Fitting a nanobody to a CENP-V/GFA domain protein

A binding site that mixes greasy side chains with charged ones poses an awkward problem. Hydrophobic groups reward being covered, but any polar group buried along with them loses its water and needs a new partner. The target here, a CENP-V/GFA domain-containing protein, offers just such a surface, built from strands, short helices and loops.

Target sequence: MIYQGSCHCGAITFEVEAPDEVEVENCNCSICNMSGFLHLIVPQHHFRLISGADNITTYTFNTGVAKHTFCKTCGIKPFYIPRSNPDGVDVNLRCLTPQPKAVKIVAFDGQNWEQHAYTLAHKSL

Starting nanobody (VHH): EVQLVESGGGLVQAGGSLRLSCVASGITLGDFIMAWYRQPPGNERDWVATISGGVTYYADSVKGRFTVSRDNAKNTLYLQMNSLEPEDTATYYCWDFRELIWGQGTLVTVSS

Folding the sequences together gives this model.
Amino acid sequence: MIYQGSCHCGAITFEVEAPDEVEVENCNCSICNMSGFLHLIVPQHHFRLISGADNITTYTFNTGVAKHTFCKTCGIKPFYIPRSNPDGVDVNLRCLTPQPKAVKIVAFDGQNWEQHAYTLAHKSL
Amino acid sequence: EVQLVESGGGLVQAGGSLRLSCVASGITLGDFIMAWYRQPPGNERDWVATISGGVTYYADSVKGRFTVSRDNAKNTLYLQMNSLEPEDTATYYCWDFRELIWGQGTLVTVSS
Repeated sequence: MIYQGSCHCGAITFEVEAPDEVEVENCNCSICNMSGFLHLIVPQHHFRLISGADNITTYTFNTGVAKHTFCKTCGIKPFYIPRSNPDGVDVNLRCLTPQPKAVKIVAFDGQNWEQHAYTLAHKSL
Repeated sequence: EVQLVESGGGLVQAGGSLRLSCVASGITLGDFIMAWYRQPPGNERDWVATISGGVTYYADSVKGRFTVSRDNAKNTLYLQMNSLEPEDTATYYCWDFRELIWGQGTLVTVSS
């Protein structure tokens, strides 16, 4: 199913191909917790940025592999490139319209990311 | 180091055509998301076109006149611009989603 996505102000728009029933991660790392991000990880070919590249501001820390991307106007984090899946896109479920028909939210220990990241690798293949 | 370099801009009469090129170095383009943007003089940067996994998207103002494509053998993204109008005058930039980088831009001037 194709879902429509955007930040709050609409400057960044995208599409996501995902099942009707999805499993998303609620990560306990500080940046994910502070941003309220529900992780829907997809392969890059299932993610289509339509417009808004010029409205993306990027924050990186530590290794620089994860590129945390926000709308510079409204501050929403609609997606980013996670260190677990640098060849995929991590989409914030909260930014999709409509929402998937069934959502399973699972806890993910992002404070110990390196020990657990392998469990997510399949989601961007 | 990852770089994007645009070329092919110049002065063209209204109704004319240009093809812009964006050559990537330090990465292989593949099927990754790339886009063209333009910045008219004294204005904000505007979205022109996106290519994502073989699917193309266009701003309404350029639909039917502009075509985005890529040649992986040359590691190059193209923007074919036909039926150019004075309102298409801008600096054109390519952008890569994976590295979140911009090219330096190439100026297109469309005279009436």

Residues are numbered sequentially along each chain, without an antibody numbering scheme. All structures and effects come from comparing computed models, and none is measured.

At the start, the binder's CDR1 lies against target Gln44, and its CDR2 follows the strand from Phe47 to Ile50. CDR3 reaches a hydrophobic patch around target Phe47 and Phe79, while framework aromatics cover target Ile50 through Asp54. Each step alters the best design so far, the incumbent, and is compared with it.

1. F32W, in CDR1, leaves predicted affinity about level. The larger ring keeps the contact with target Gln44 and extends to Pro86 and Asp87. Neighboring binder residues gain hydrogen bonds to Gln44, but framework Tyr37 and Trp47 lose theirs to the backbone of target Gly52 and Ile50. Gains and losses may cancel, and the incumbent stays.

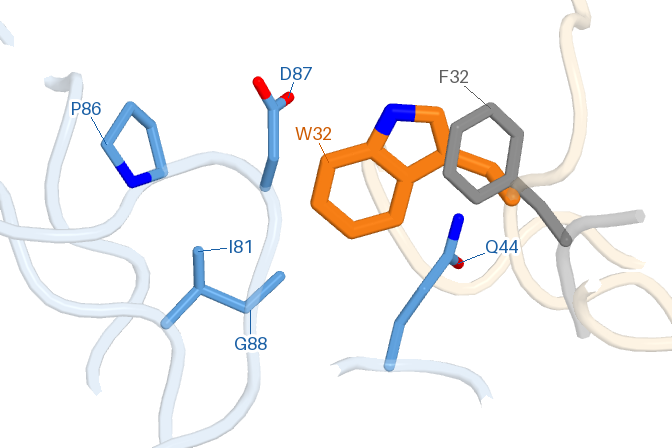
F32W near target Gln44, Pro86 and Asp87, with the old side chain in gray, the new one in orange and target residues in blue. In every panel, a dashed line is a polar contact in that particular model; the discussion ignores those that don't recur across predictions.

2. L100F, in CDR3, comes out behind in the prediction. Leucine touches target Thr58, Lys67 and Thr69, and phenylalanine keeps these while adding Ile56. Over in CDR2, however, Ser52 loses touch with target Arg48, and Tyr57 with target Ile50. The ring may win its extra contact by nudging the rest of the binder out of place.

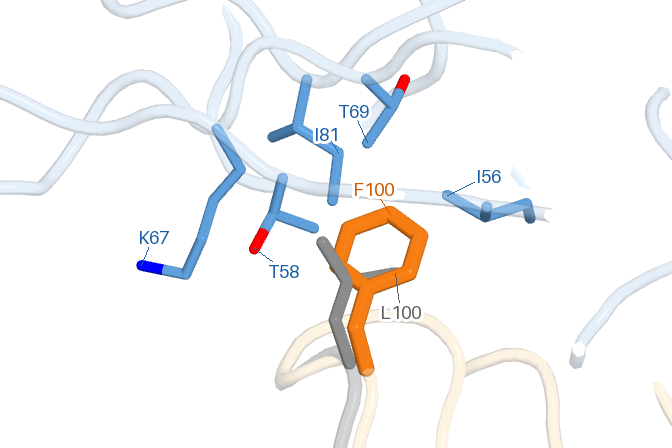
L100F beside target Ile56, Thr58, Lys67 and Thr69.

3. L100D is predicted to bind worse. An aspartate might seem a natural partner for target Lys67, but the model cannot place it reliably. Leucine probably covers the nonpolar parts of the lysine and nearby threonines, a job that a short, charged side chain does poorly.

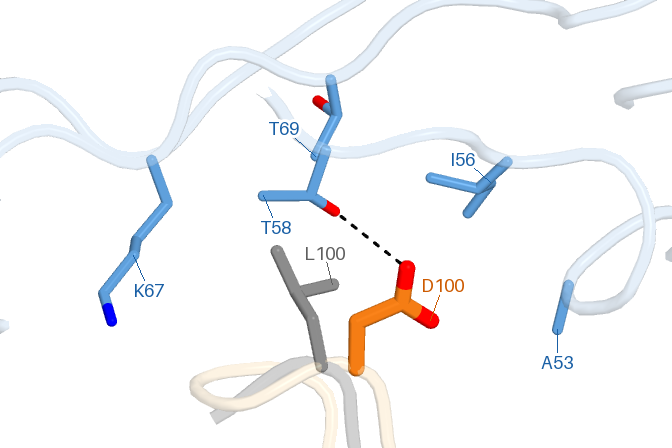
L100D with target Thr58, Lys67 and Thr69.

4. With I33T, in CDR1, predicted affinity rises, and this design becomes the incumbent. Isoleucine lies against target Gln44 and Phe47, whereas threonine meets Leu49. Binder Phe97 also gains contact with Leu49, and binder Thr50 with target Ile50, although Trp95 lets go of target Ile56. The smaller, more polar side chain may let the binder settle closer to the target strand.

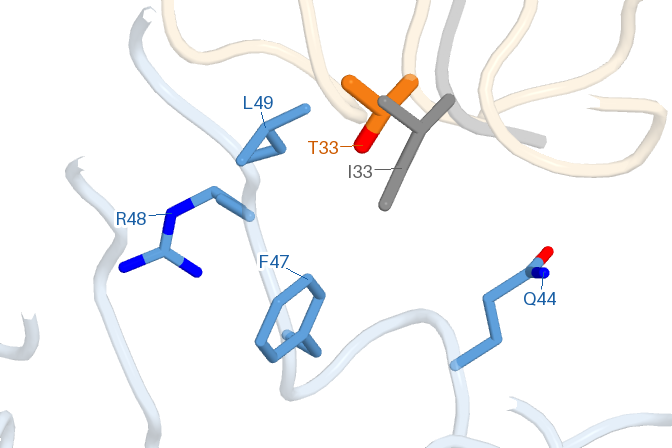
I33T among target Gln44, Phe47 and Leu49.

5. V55L in CDR2 and F97V in CDR3 together come out far behind in the prediction. Val55 has no consistent partner in the incumbent, but Phe97 nestles among target Phe47, Leu49, Phe79 and Val89. Neither replacement has a dependable modelled position. Valine may be too short for that patch, though the effects of the two changes cannot be separated.

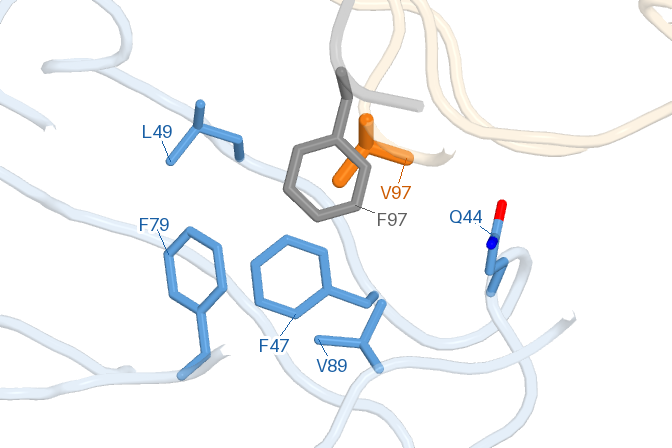
F97V with target Phe47, Leu49, Phe79 and Val89.

6. Pairing T50S in CDR2 with L100T is predicted to be highly damaging. Binder Thr50 touches target Ile50 and hydrogen-bonds to its backbone, while Leu100 now leans on target Lys67. Both changes remove nonpolar surface, which could loosen the fit, but the new arrangement is too uncertain to assign blame.

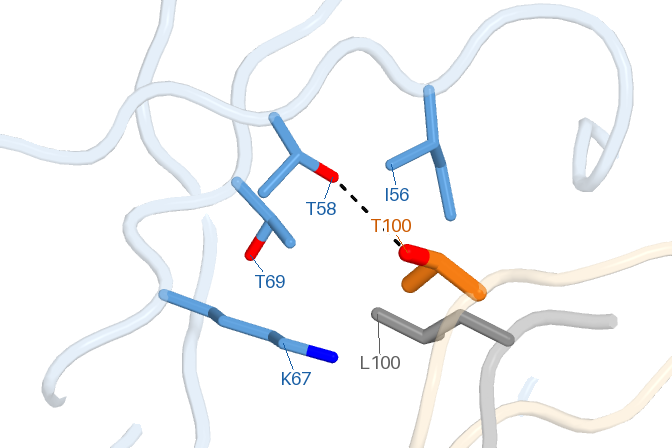
L100T near target Thr58, Lys67 and Thr69.

7. Under F32L plus F97Y, predicted affinity falls sharply. One change removes the aromatic ring beside target Gln44, and the other brings a hydroxyl to the hydrophobic patch around target Phe79. The model finds no convincing placement for either residue, and this pair alone cannot tell us which matters more.

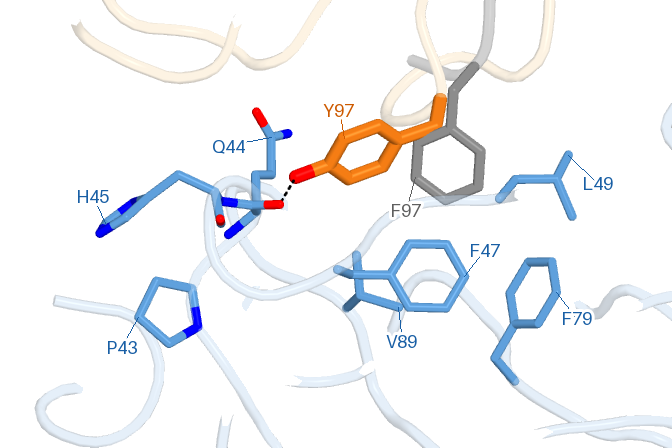
F97Y with target Gln44, Phe47, Leu49 and Phe79.

8. The combination of F32T and T50F is predicted to bind much worse. Threonine offers target Gln44 less surface than phenylalanine does, and a ring at binder position 50 cannot make a side-chain hydrogen bond to the backbone of target Ile50. Either could hurt, and the resulting pose is too doubtful to decide.

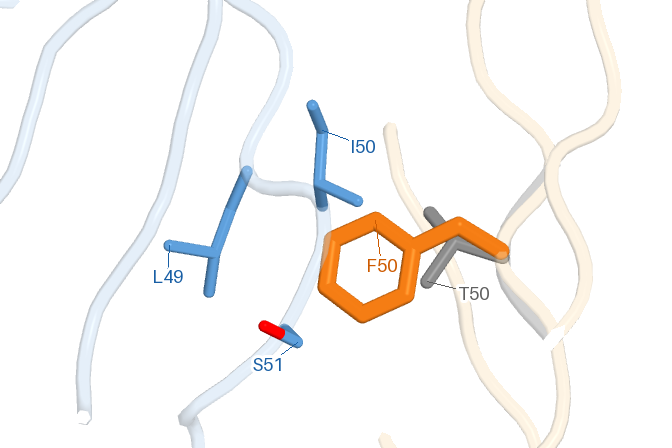
T50F by target Leu49, Ile50 and Ser51, with the variant laid onto the earlier design's pose.

9. F97Y on its own lands far behind in the prediction. The only addition is a hydroxyl, yet the well-defined fit against target Phe47, Leu49, Phe79 and Val89 gives way to an uncertain one. The patch probably lacks room or a polar partner for that group. This change could account for step 7 without any help from F32L.

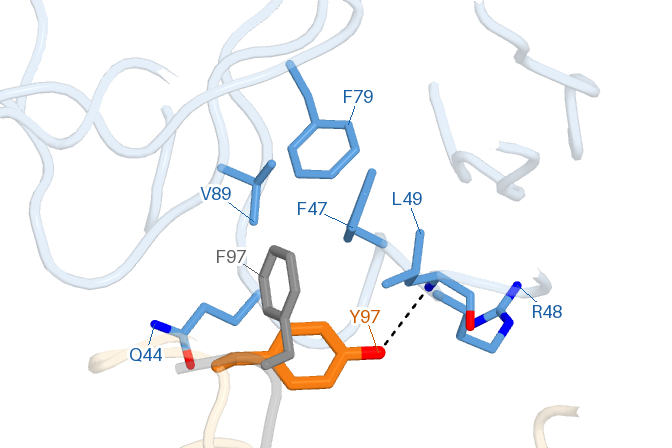
F97Y facing target Phe47, Leu49, Phe79 and Val89.

10. For F32Y, predicted affinity falls. Tyrosine touches target Gln44 just as phenylalanine does, and its hydroxyl finds no new partner. Elsewhere, binder Tyr37 slips off target Asp54, and binder Thr50 loses its nonpolar contact with target Ile50. The local contacts do not explain why.

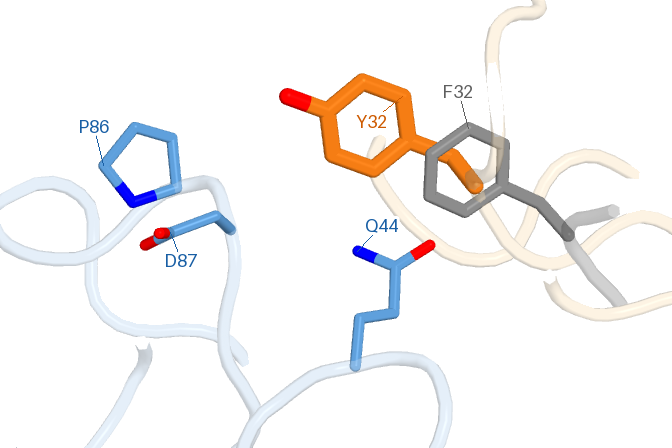
F32Y near target Gln44, Pro86 and Asp87.

11. F97S and R98S, neighbors in CDR3, are together predicted to be severely damaging. The pair strips away the ring in the hydrophobic patch and the arginine that touches target Gln44, and neither serine can be located with confidence. Leaving the patch uncovered is a plausible cause, but losing the arginine may contribute too.

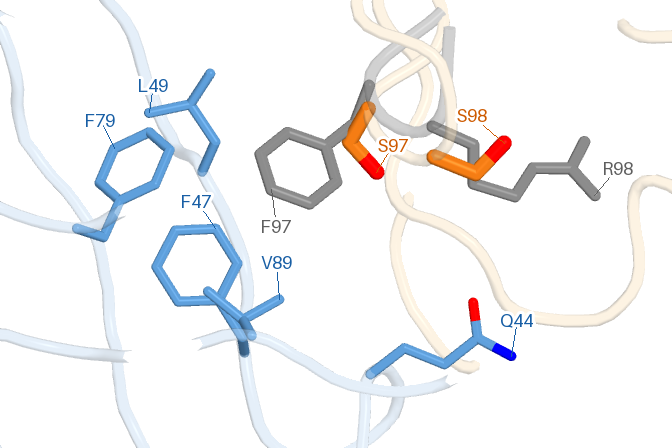
F97S and R98S with target Gln44, Phe47, Leu49 and Phe79.

12. V55A is predicted to bind much worse. Neither valine nor alanine holds a lasting contact with the target, so the size of the effect has no direct explanation. Binder Thr50, Tyr57 and Phe97 lose close contact with target Ile50, Glu15 and Leu49, respectively, hinting that position 55 helps shape CDR2 and seat the binder.

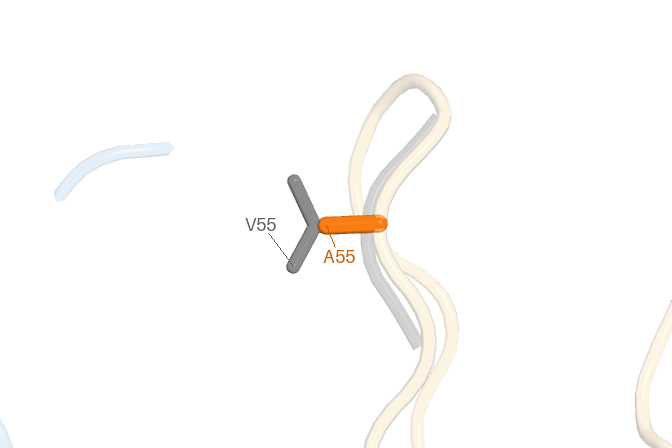
V55A with the old binder laid onto the new pose and no target residue close enough to draw.

13. With L100I, predicted affinity drops steeply. The side chain moves from target Lys67 to Thr69, and binder Phe97 picks up target Ile81. But framework Tyr37 loses its hydrogen bonds to the backbone of target Gly52 and Ala53, along with its contact to Asp54. Isoleucine branches closer to the main chain than leucine, which may shift CDR3 and tilt the framework away.

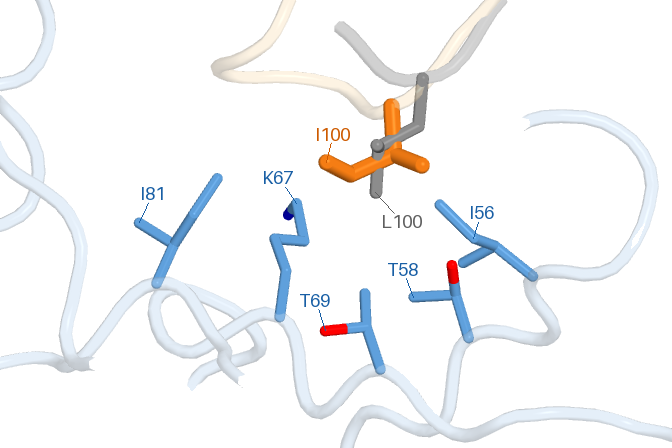
L100I beside target Lys67, Thr69 and Ile81.

14. T50F combined with F97Y comes out far behind in the prediction. The changes affect both the hydrogen bond to target Ile50 and the fit in the hydrophobic patch, and neither new ring is placed reliably. Since F97Y already fares badly alone, this says little about position 50.

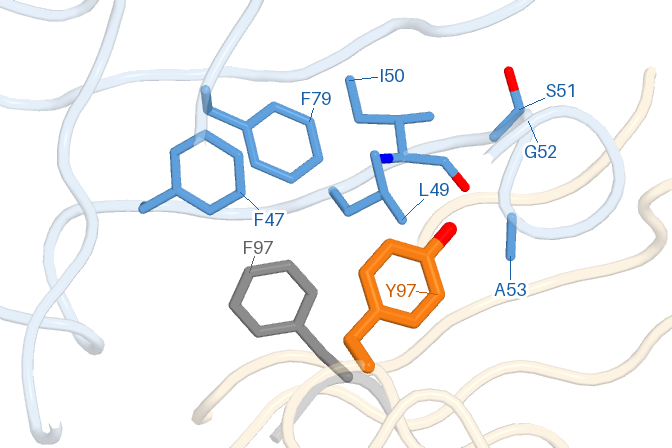
F97Y with target Phe47, Leu49, Ile50 and Phe79, the variant laid onto the earlier design's pose.

15. F97R is predicted to be very damaging. Arginine has a long nonpolar stem, but it ends in a charge that target Phe47, Leu49, Phe79 and Val89 cannot balance. No trustworthy pose emerges, consistent with a patch that disfavors polar groups.

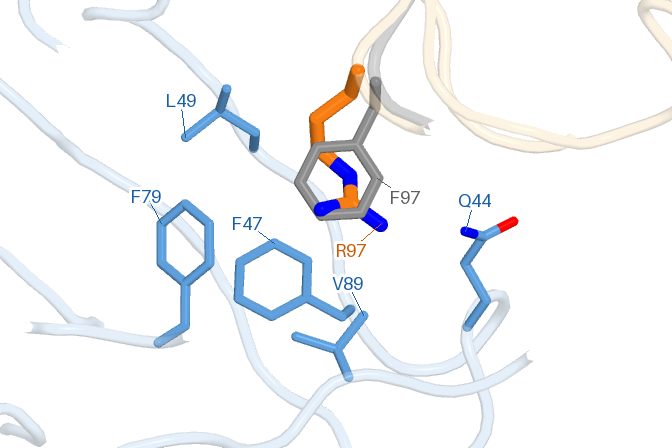
F97R near target Phe47, Leu49, Phe79 and Val89, with the variant laid onto the earlier design's pose.

16. F32W together with V55Y is predicted to be advantageous, and the pair becomes the incumbent. Trp32 keeps target Gln44 and adds Asp87. Tyr55 spans a gap that valine does not, resting against target Arg48 and hydrogen-bonding to Glu17, while binder Trp95 regains target Ile56. The level result of step 1 makes it tempting to credit the tyrosine, but that design lacked Thr33, so the credit stays with the pair.

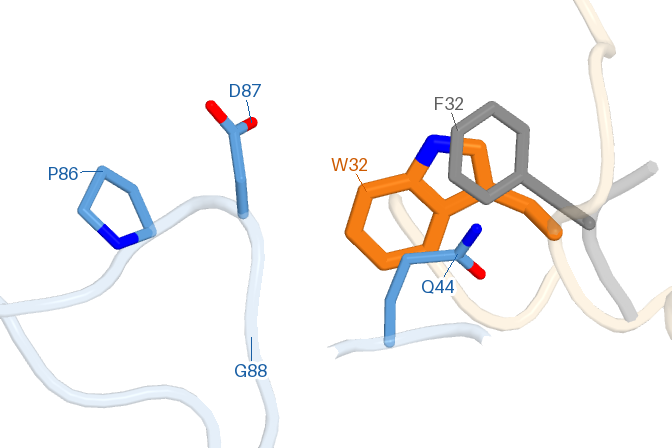
F32W beside target Gln44, Pro86 and Asp87.

17. F97L comes out ahead in the prediction and is kept. Leucine retains target Phe47, Phe79 and Ile81 while giving up Leu49 and Val89. Binder Thr33 gains a hydrogen bond to the backbone of target Leu49, and binder Glu99 loses a salt bridge to target Lys67. Leucine is as nonpolar as phenylalanine and reaches farther than valine, so it may cover the patch while leaving Thr33 room to approach the strand.

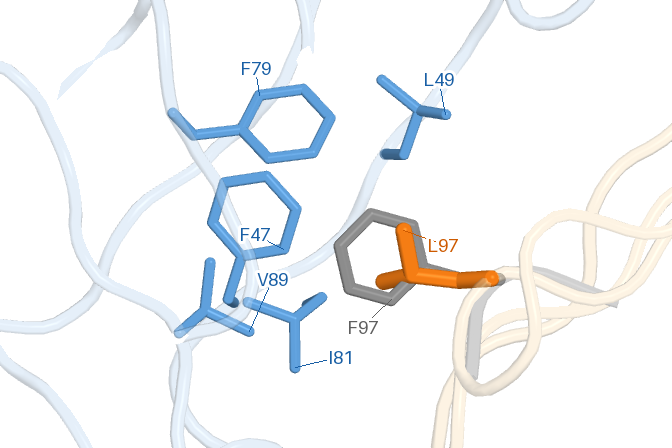
F97L among target Phe47, Leu49, Phe79, Ile81 and Val89.

The best design carries F32W, I33T, V55Y and F97L. It has a confidently modelled interface and is predicted to bind far better than the starting nanobody.

Final sequence: EVQLVESGGGLVQAGGSLRLSCVASGITLGDWTMAWYRQPPGNERDWVATISGGYTYYADSVKGRFTVSRDNAKNTLYLQMNSLEPEDTATYYCWDLRELIWGQGTLVTVSS

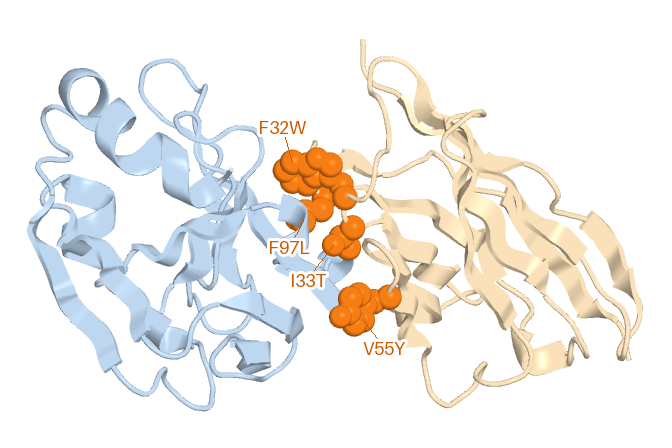
The final complex, with the target in pale blue, the binder in pale orange and side chains that differ from the start as orange spheres.

What does this target want from a binder? The predictions favor hydrogen bonds to its exposed backbone from Leu49 to Ala53, supplied by binder Thr33, Tyr37, Trp47 and Thr50. Trp95 and Trp102 add aromatic cover around target Ala53. Of these positions, only 33 is varied alone, and there threonine is preferred to isoleucine.

For the patch formed by target Phe47, Phe79 and Ile81, the predictions favor a fully nonpolar side chain at binder position 97, with leucine ahead of phenylalanine. Tyrosine and arginine are choices to avoid, and valine and serine fare badly in the pairs that include them. Position 100, beside target Lys67 and Thr69, also does best with leucine, ahead of phenylalanine, aspartate and even isoleucine.

At the polar rim, the models favor Trp32 and Tyr55 as a pair, against target Gln44 and Asp87 on one side and Arg48 on the other. The hydrogen bond from Tyr55 to target Glu17 is absent from the final model, while binder Asp31, Tyr57 and Arg98 make polar links to target Gln44, Glu15 and Asp87, respectively. Tyrosine at 32 and alanine at 55 are both disfavored. Throughout, the predictions favor side chains that fit their own spot without pulling the rest of the binder off the target.